Mutations in a minibinder against a phosphoesterase

Target phosphoesterase: MKIGIISDTHDHMDNIRKALKIFKENNVKAIIHAGDFVSPFTWRVFKDFEGEFYGVFGNNDGDRVLLKKMYGERIQPQIREFEIEGKRIALMHEPQMLEALAQSGRFDLIVYGHMHEVDIRRINNTLIINPGEACGWLYGKATVVVLDIERLEPSVISL

Starting binder: QEFYTRKEIEVLDLKTGKRKRVTAQVDEEIGYFSATIKDENGRRVQLRGKLLNKGPYRARRRYI

Co-folded model of the target and the binder:
């Protein structure tokens, strides 16, 4: 089973569309969004994805009432814990106690955003992923991640 | 499927106190806009806010 990991979209609607095309081509069944959407109308593009959507609010998500109205329970406050295919996942925007959580043995996967840079690391048996910035506006590299959830094998894909 | 995604609007940038015309992504059903522009130094900034009444629309400035 493949999952799509995306972050820091910052209203780059064309790059959201590109990401969804890539996720469809890779048979992605769930999306994880690590925050900084930013506007509520981003849902008008993400709603076309058929599958589970797990999001958290980021530091730039200032209109949270409107975002919650559009996304429903798909967006929640950080830190968000859930499971996909028996894998235990922590989702946050700002990295908070990242190494301590990875060392705790409580999670198979930790996903975070905010830094706009790709980060793929393993600490003990925990995979840590920052998918980079989907907008590509801060550092000029627009990326997403497609993850094989059973194998915990990530692929970084340019938009 | 096509909602209004690009429209020229007048905003009041709350950081600078200045009015400006920007090409923004506008959703009139939600009542929200966002525009990504470059400042004088070439840095990308985002102007966004609600579509309340008539313009100029009050815009919060954020760095990406």
């Amino acid at each position: 089973m493949k999952i799509g990991i995306i972050s820091d979209t910052h209203d780059h609607m064309d790059n959201i569309r590109k990401a969804l095309k890539i996720f469809k081509e890779n048979n992605v069944k769930a999306i994880i969004h690590a925050g900084d959407f930013v506007s509520p109308f981003t849902w008008r593009v993400f709603k076309d994805f058929e599958g589970e959507f797990y999001g958290v609010f980021g530091n730039n998500d200032g209109d949270r009432v409107l975002l919650k109205k559009m996304y429903g329970e798909r967006i929640q406050p950080q830190i968000r814990e859930f499971e996909i295919e028996g894998k235990r996942i922590a989702l946050m925007h700002e990295p908070q106690m990242l190494e301590a959580l990875a060392q705790s043995g409580r999670f198979d996967l930790i996903v975070y955003g905010h830094m706009h840079e790709v980060d793929i690391r393993r600490i003990n048996n925990t995979l840590i992923i920052n998918p980079g910035e989907a907008c590509g506006w801060l550092y000029g590299k627009a990326t997403v991640v497609v993850l094989d959830i059973e194998r915990l094998e990530p692929s970084v894909i340019s938009l | 499927q096509e909602f209004y995604t690009r429209k020229e609007i007048e905003v009041l940038d709350l950081k600078t106190g200045k009015r400006k015309r920007v090409t923004a992504q506008v959703d009139e059903e939600i009542g929200y806009f966002s525009a990504t522009i470059k400042d004088e130094n070439g840095r990308r900034v985002q102007l966004r806010g609600k579509l309340l009444n008539k313009g100029p629309y009050r815009a919060r400035r954020r760095y990406i």

All structures and binding outcomes here are computed predictions, untested by experiment.

1. Problem: The starting binder is the first template. With I to A at position 30 and Q to M at position 46, is its predicted binding stronger or weaker? Solution: Far weaker. In the template, loop residue I30 lies against target P40, F41, R44 and M70, while Q46 hydrogen-bonds to the target's H10 backbone. The variant has no reliable pose. Alanine offers less nonpolar surface and methionine cannot replace that bond, so either mutation could be responsible.

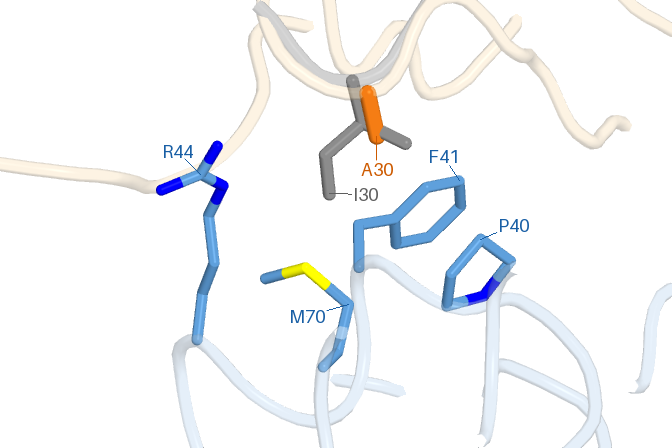
I to A at position 30, overlaid on the template's pose, with the old side chain gray, the new orange, and target P40, F41, R44 and M70 blue. Dashes in these pictures mark polar contacts in a single prediction; the text follows the consensus of the predictions, so the two can differ.

2. Problem: How should Y to S at position 32 and T to I at position 36 affect complex formation? Solution: It is predicted to be strongly disfavoured. On the binder's third strand, Y32 contacts target S39, P40, F41 and L66 and hydrogen-bonds to D63, while T36 touches target W137. The variant cannot be placed with confidence. Losing the broad aromatic ring is a plausible cause, but neither mutation is tested alone.

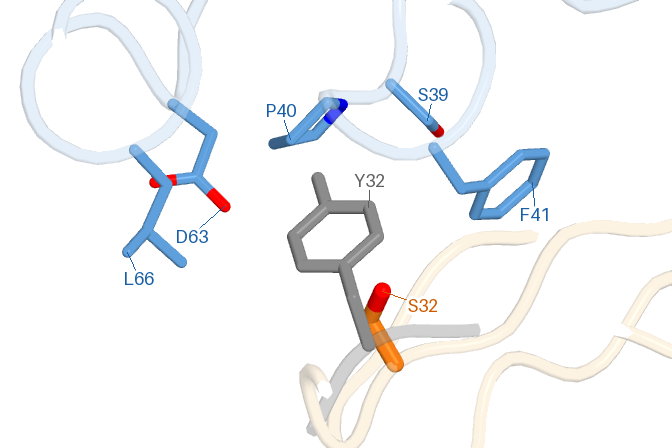
Y to S at position 32, with target S39, P40, F41, D63 and L66.

3. Problem: What does S to Y at position 34 do to predicted affinity? Solution: Lowers it sharply. The small hydroxyl of binder S34, on the third strand, hydrogen-bonds to target D11. With tyrosine no convincing complex emerges, suggesting that the ring lacks room.

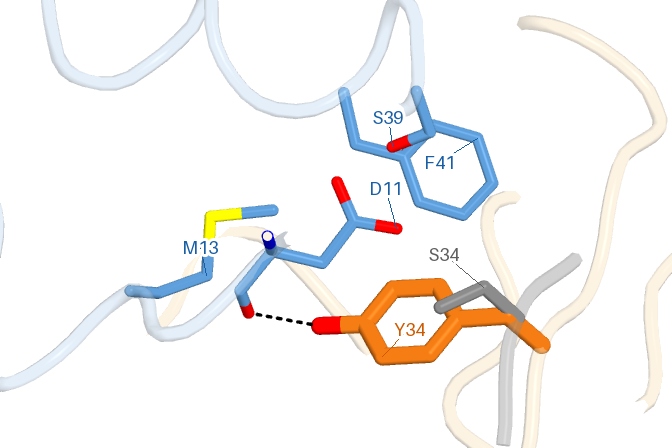
S to Y at position 34, with target D11, M13, S39 and F41.

4. Problem: Does R to Y at position 44 make this a weaker binder? Solution: No, it is predicted to be stronger. Both residues rest against target W137 from the binder's fourth strand. A flat aromatic ring may suit tryptophan better than a flexible, charged side chain does. This variant becomes the template.

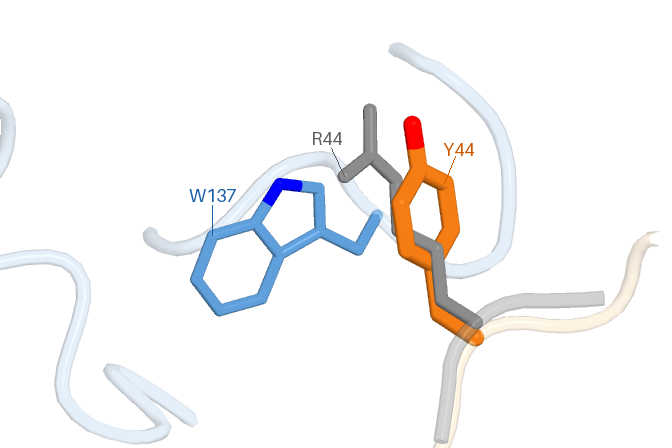
R to Y at binder position 44, with target W137.

5. Problem: Does binding survive S to K at position 34 intact? Solution: No, it is predicted to weaken greatly. Lysine might seem a good replacement for serine beside the acidic target D11, yet no dependable pose results. Its length probably outweighs any benefit from its charge.

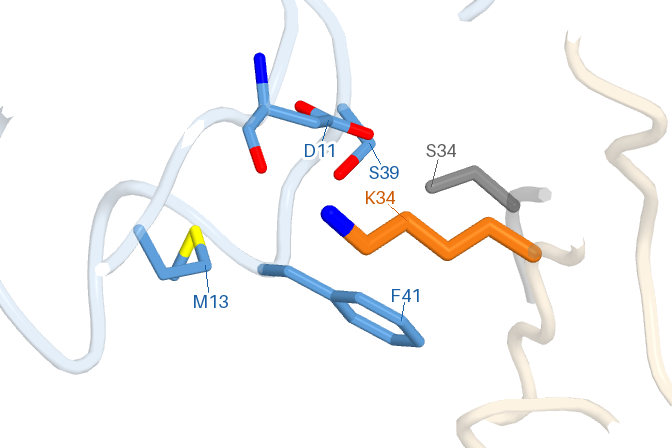
S to K at position 34, with target D11, M13, S39 and F41.

6. Problem: With Q to L at position 25 and G to P at position 55, is predicted binding stronger or weaker? Solution: Stronger. On the second strand, L25 gives up glutamine's hydrogen bond to the target's D11 backbone but still meets target F41. Binder S34 gains contact with F41, and binder K50 with target L66. Loop position 55 has no lasting target contact either way. Leucine may suit the nonpolar ring and proline may stiffen the loop, but their contributions cannot be separated. Both enter the template.

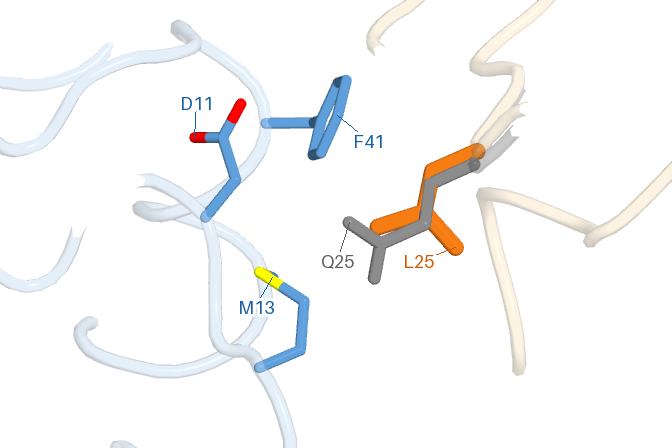
Q to L at position 25, with target D11, M13 and F41.

7. Problem: What happens to complex formation with S to T at position 34 and R to M at position 62? Solution: It is predicted to be heavily disfavoured. Binder T34 keeps the hydrogen bond to target D11 but loses contact with F41. In a binder loop, M62 touches target N60, whereas arginine hydrogen-bonds to the target's N59 backbone. Binder K50 also leaves target L66. Either mutation, or both, could explain the drop.

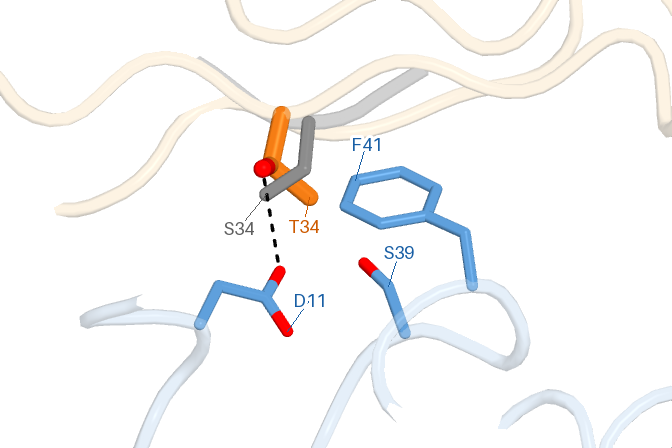
S to T at position 34, with target D11, S39 and F41.

8. Problem: What does S to Q at position 34 do to computed affinity? Solution: Lowers it greatly. Serine meets target D11 and F41, whereas glutamine yields no trustworthy pose. Glutamine can also donate hydrogen bonds, so size is the likelier obstacle.

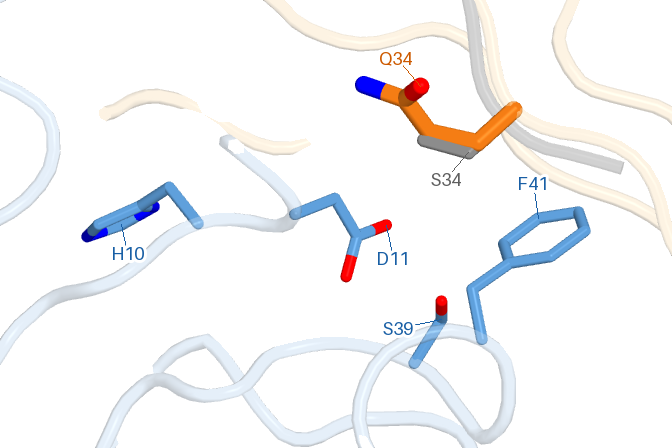
S to Q at position 34, with target H10, D11, S39 and F41.

9. Problem: Does R to P at position 48 make this a weaker binder? Solution: No, its modelled binding is stronger. Proline keeps contact with target V38 but gives up arginine's hydrogen bond to the target's N60 backbone. Nearby, binder Q46 gains hydrogen bonds to target H10 and D11 and contact with V38. Proline often disrupts strands, but here it may settle the fourth strand into a better fit. The template takes this mutation.

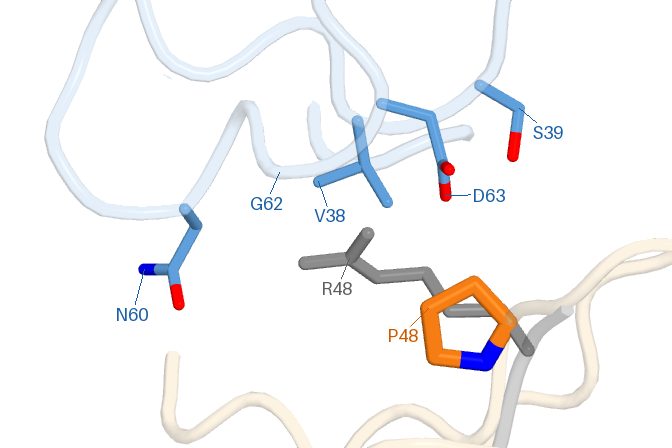
R to P at position 48, with target V38, S39, N60, G62 and D63.

10. Problem: How should E to D at position 29 affect complex formation? Solution: It is predicted to be essentially unaffected. Binder loop residue E29 forms a salt bridge with target R44, which the shorter aspartate only grazes. The bridge therefore seems dispensable. The template keeps E29.

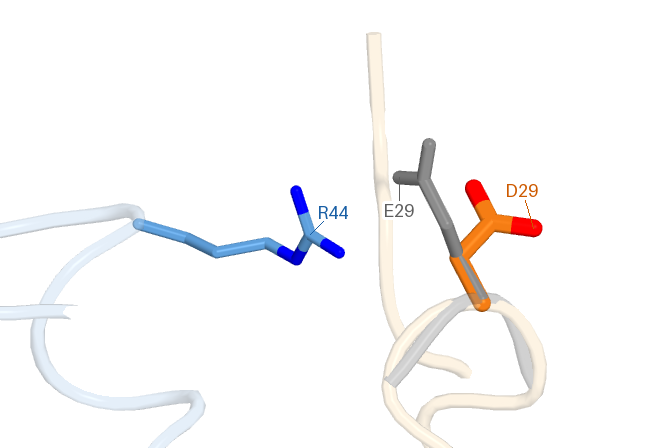
E to D at position 29, with target R44.

11. Problem: Does binding survive Y to M at position 44 intact? Solution: Yes, predicted binding is about equal. Methionine lies against target W137 as tyrosine does, suggesting that an uncharged, largely nonpolar side chain suffices, with or without a ring. The template keeps Y44.

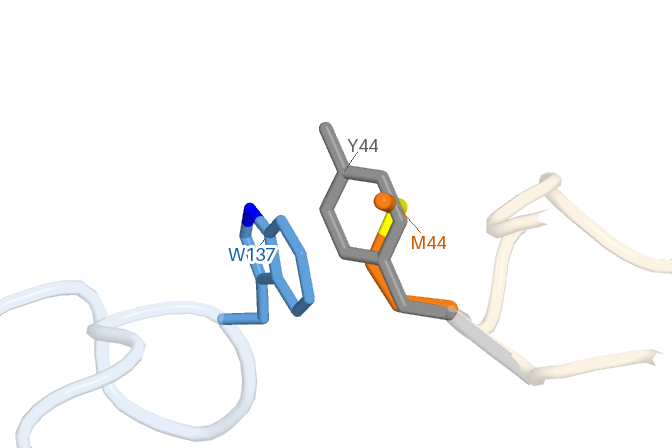
Y to M at binder position 44, with target W137.

12. Problem: With I to M at position 30 and R to H at position 62, is predicted binding stronger or weaker? Solution: Weaker. Binder M30 touches the same target residues as isoleucine. H62 retains the contact that arginine now makes with target N60 and adds a hydrogen bond to its backbone, while binder K50 loses target L66. These contacts do not clearly explain the decline or single out either mutation.

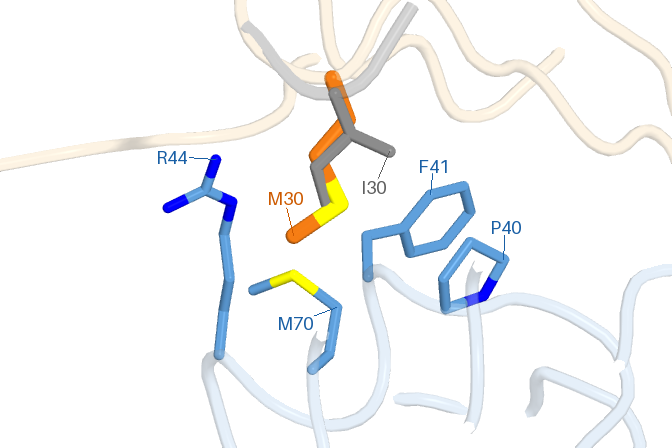
I to M at position 30, with target P40, F41, R44 and M70.

13. Problem: What happens to complex formation with E to Y at position 29? Solution: It is predicted to be strongly disfavoured, and no reliable pose remains. Losing the salt bridge to target R44 is an unlikely explanation, since aspartate loses it harmlessly. The bulky ring may instead disturb this binder loop.

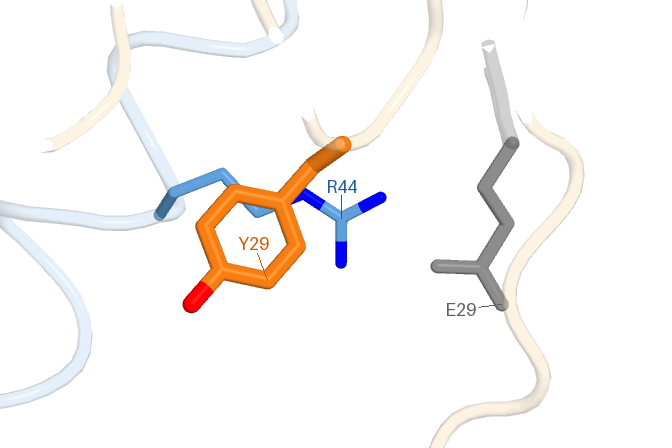
E to Y at position 29, overlaid on the template's pose, with target R44.

14. Problem: What does E to Q at position 29 do to predicted affinity? Solution: Leaves it about unchanged. Glutamine, similar in size but neutral, replaces the salt bridge to target R44 with a hydrogen bond. Negative charge thus appears optional here. The template stays as it is.

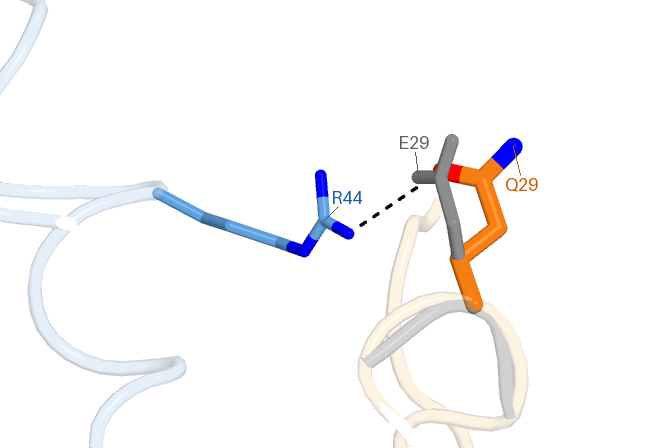
E to Q at position 29, with target R44.

15. Problem: Does F to L at position 3 make this a weaker binder? Solution: No, expected binding is much the same. Either side chain leans on target R44 from a binder loop, so a smaller hydrophobic group seems adequate. The template keeps F3.

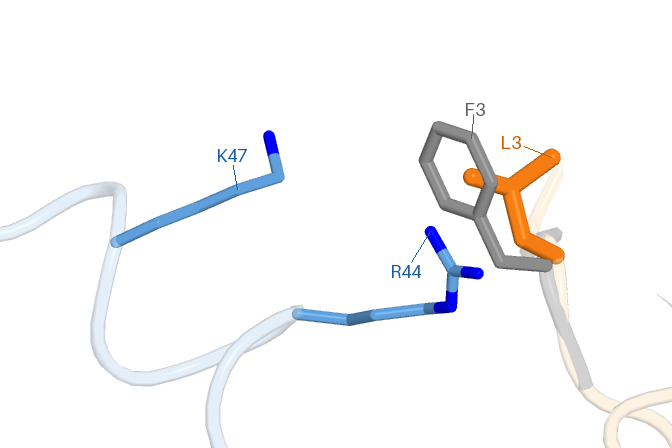
F to L at position 3, with target R44 and K47.

16. Problem: Does binding survive S to I at position 34 intact? Solution: No, predicted binding weakens greatly. Isoleucine touches target D11 without hydrogen-bonding and loses target F41. Binder R6 and R62 gain salt bridges to target D14 and D11 respectively, and R62 reaches target V38. However, binder Y4 and I30 leave target R44, and I30 also leaves target P40. The branched side chain appears to shift the binder into a poorer fit.

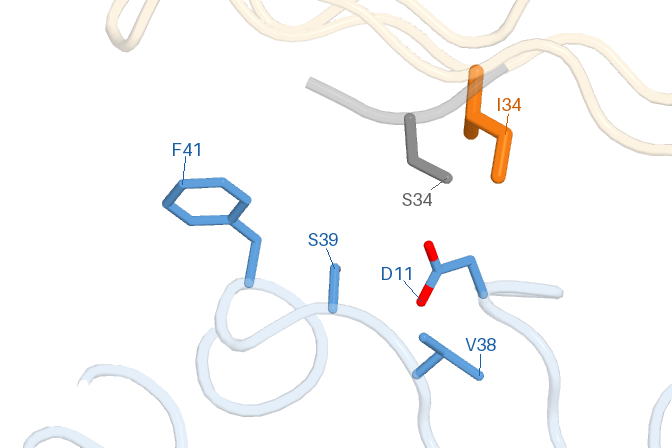
S to I at position 34, with target D11, V38, S39 and F41.

The best design is variant 9, predicted to bind far better than the start. It carries Q to L at position 25, R to Y at position 44, R to P at position 48 and G to P at position 55.

Final binder: QEFYTRKEIEVLDLKTGKRKRVTALVDEEIGYFSATIKDENGRYVQLPGKLLNKPPYRARRRYI

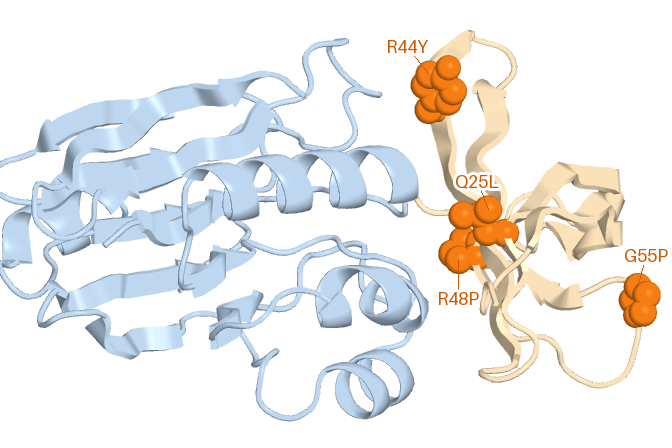
The final complex, with the target pale blue, the binder pale orange and side chains that differ from the start as orange spheres.

The predictions favour nonpolar cover for the target surface around P40 and F41, supplied by binder L25, I30 and Y32, with Y32 also hydrogen-bonding to target D63. Against target W137, they prefer tyrosine or methionine to arginine at binder position 44. They also favour P48 beside target V38, with binder Q46 hydrogen-bonding to target H10 and D11. Positions 25, 30, 32 and 46 change only in paired mutations, so their individual requirements are less certain.

Binder position 3 accepts phenylalanine or leucine, and position 29 accepts glutamate, aspartate or glutamine. The clearest things to avoid are tyrosine at position 29 and enlarging binder S34 beside target D11 and F41, where every variant with a bigger side chain is predicted to bind far more weakly.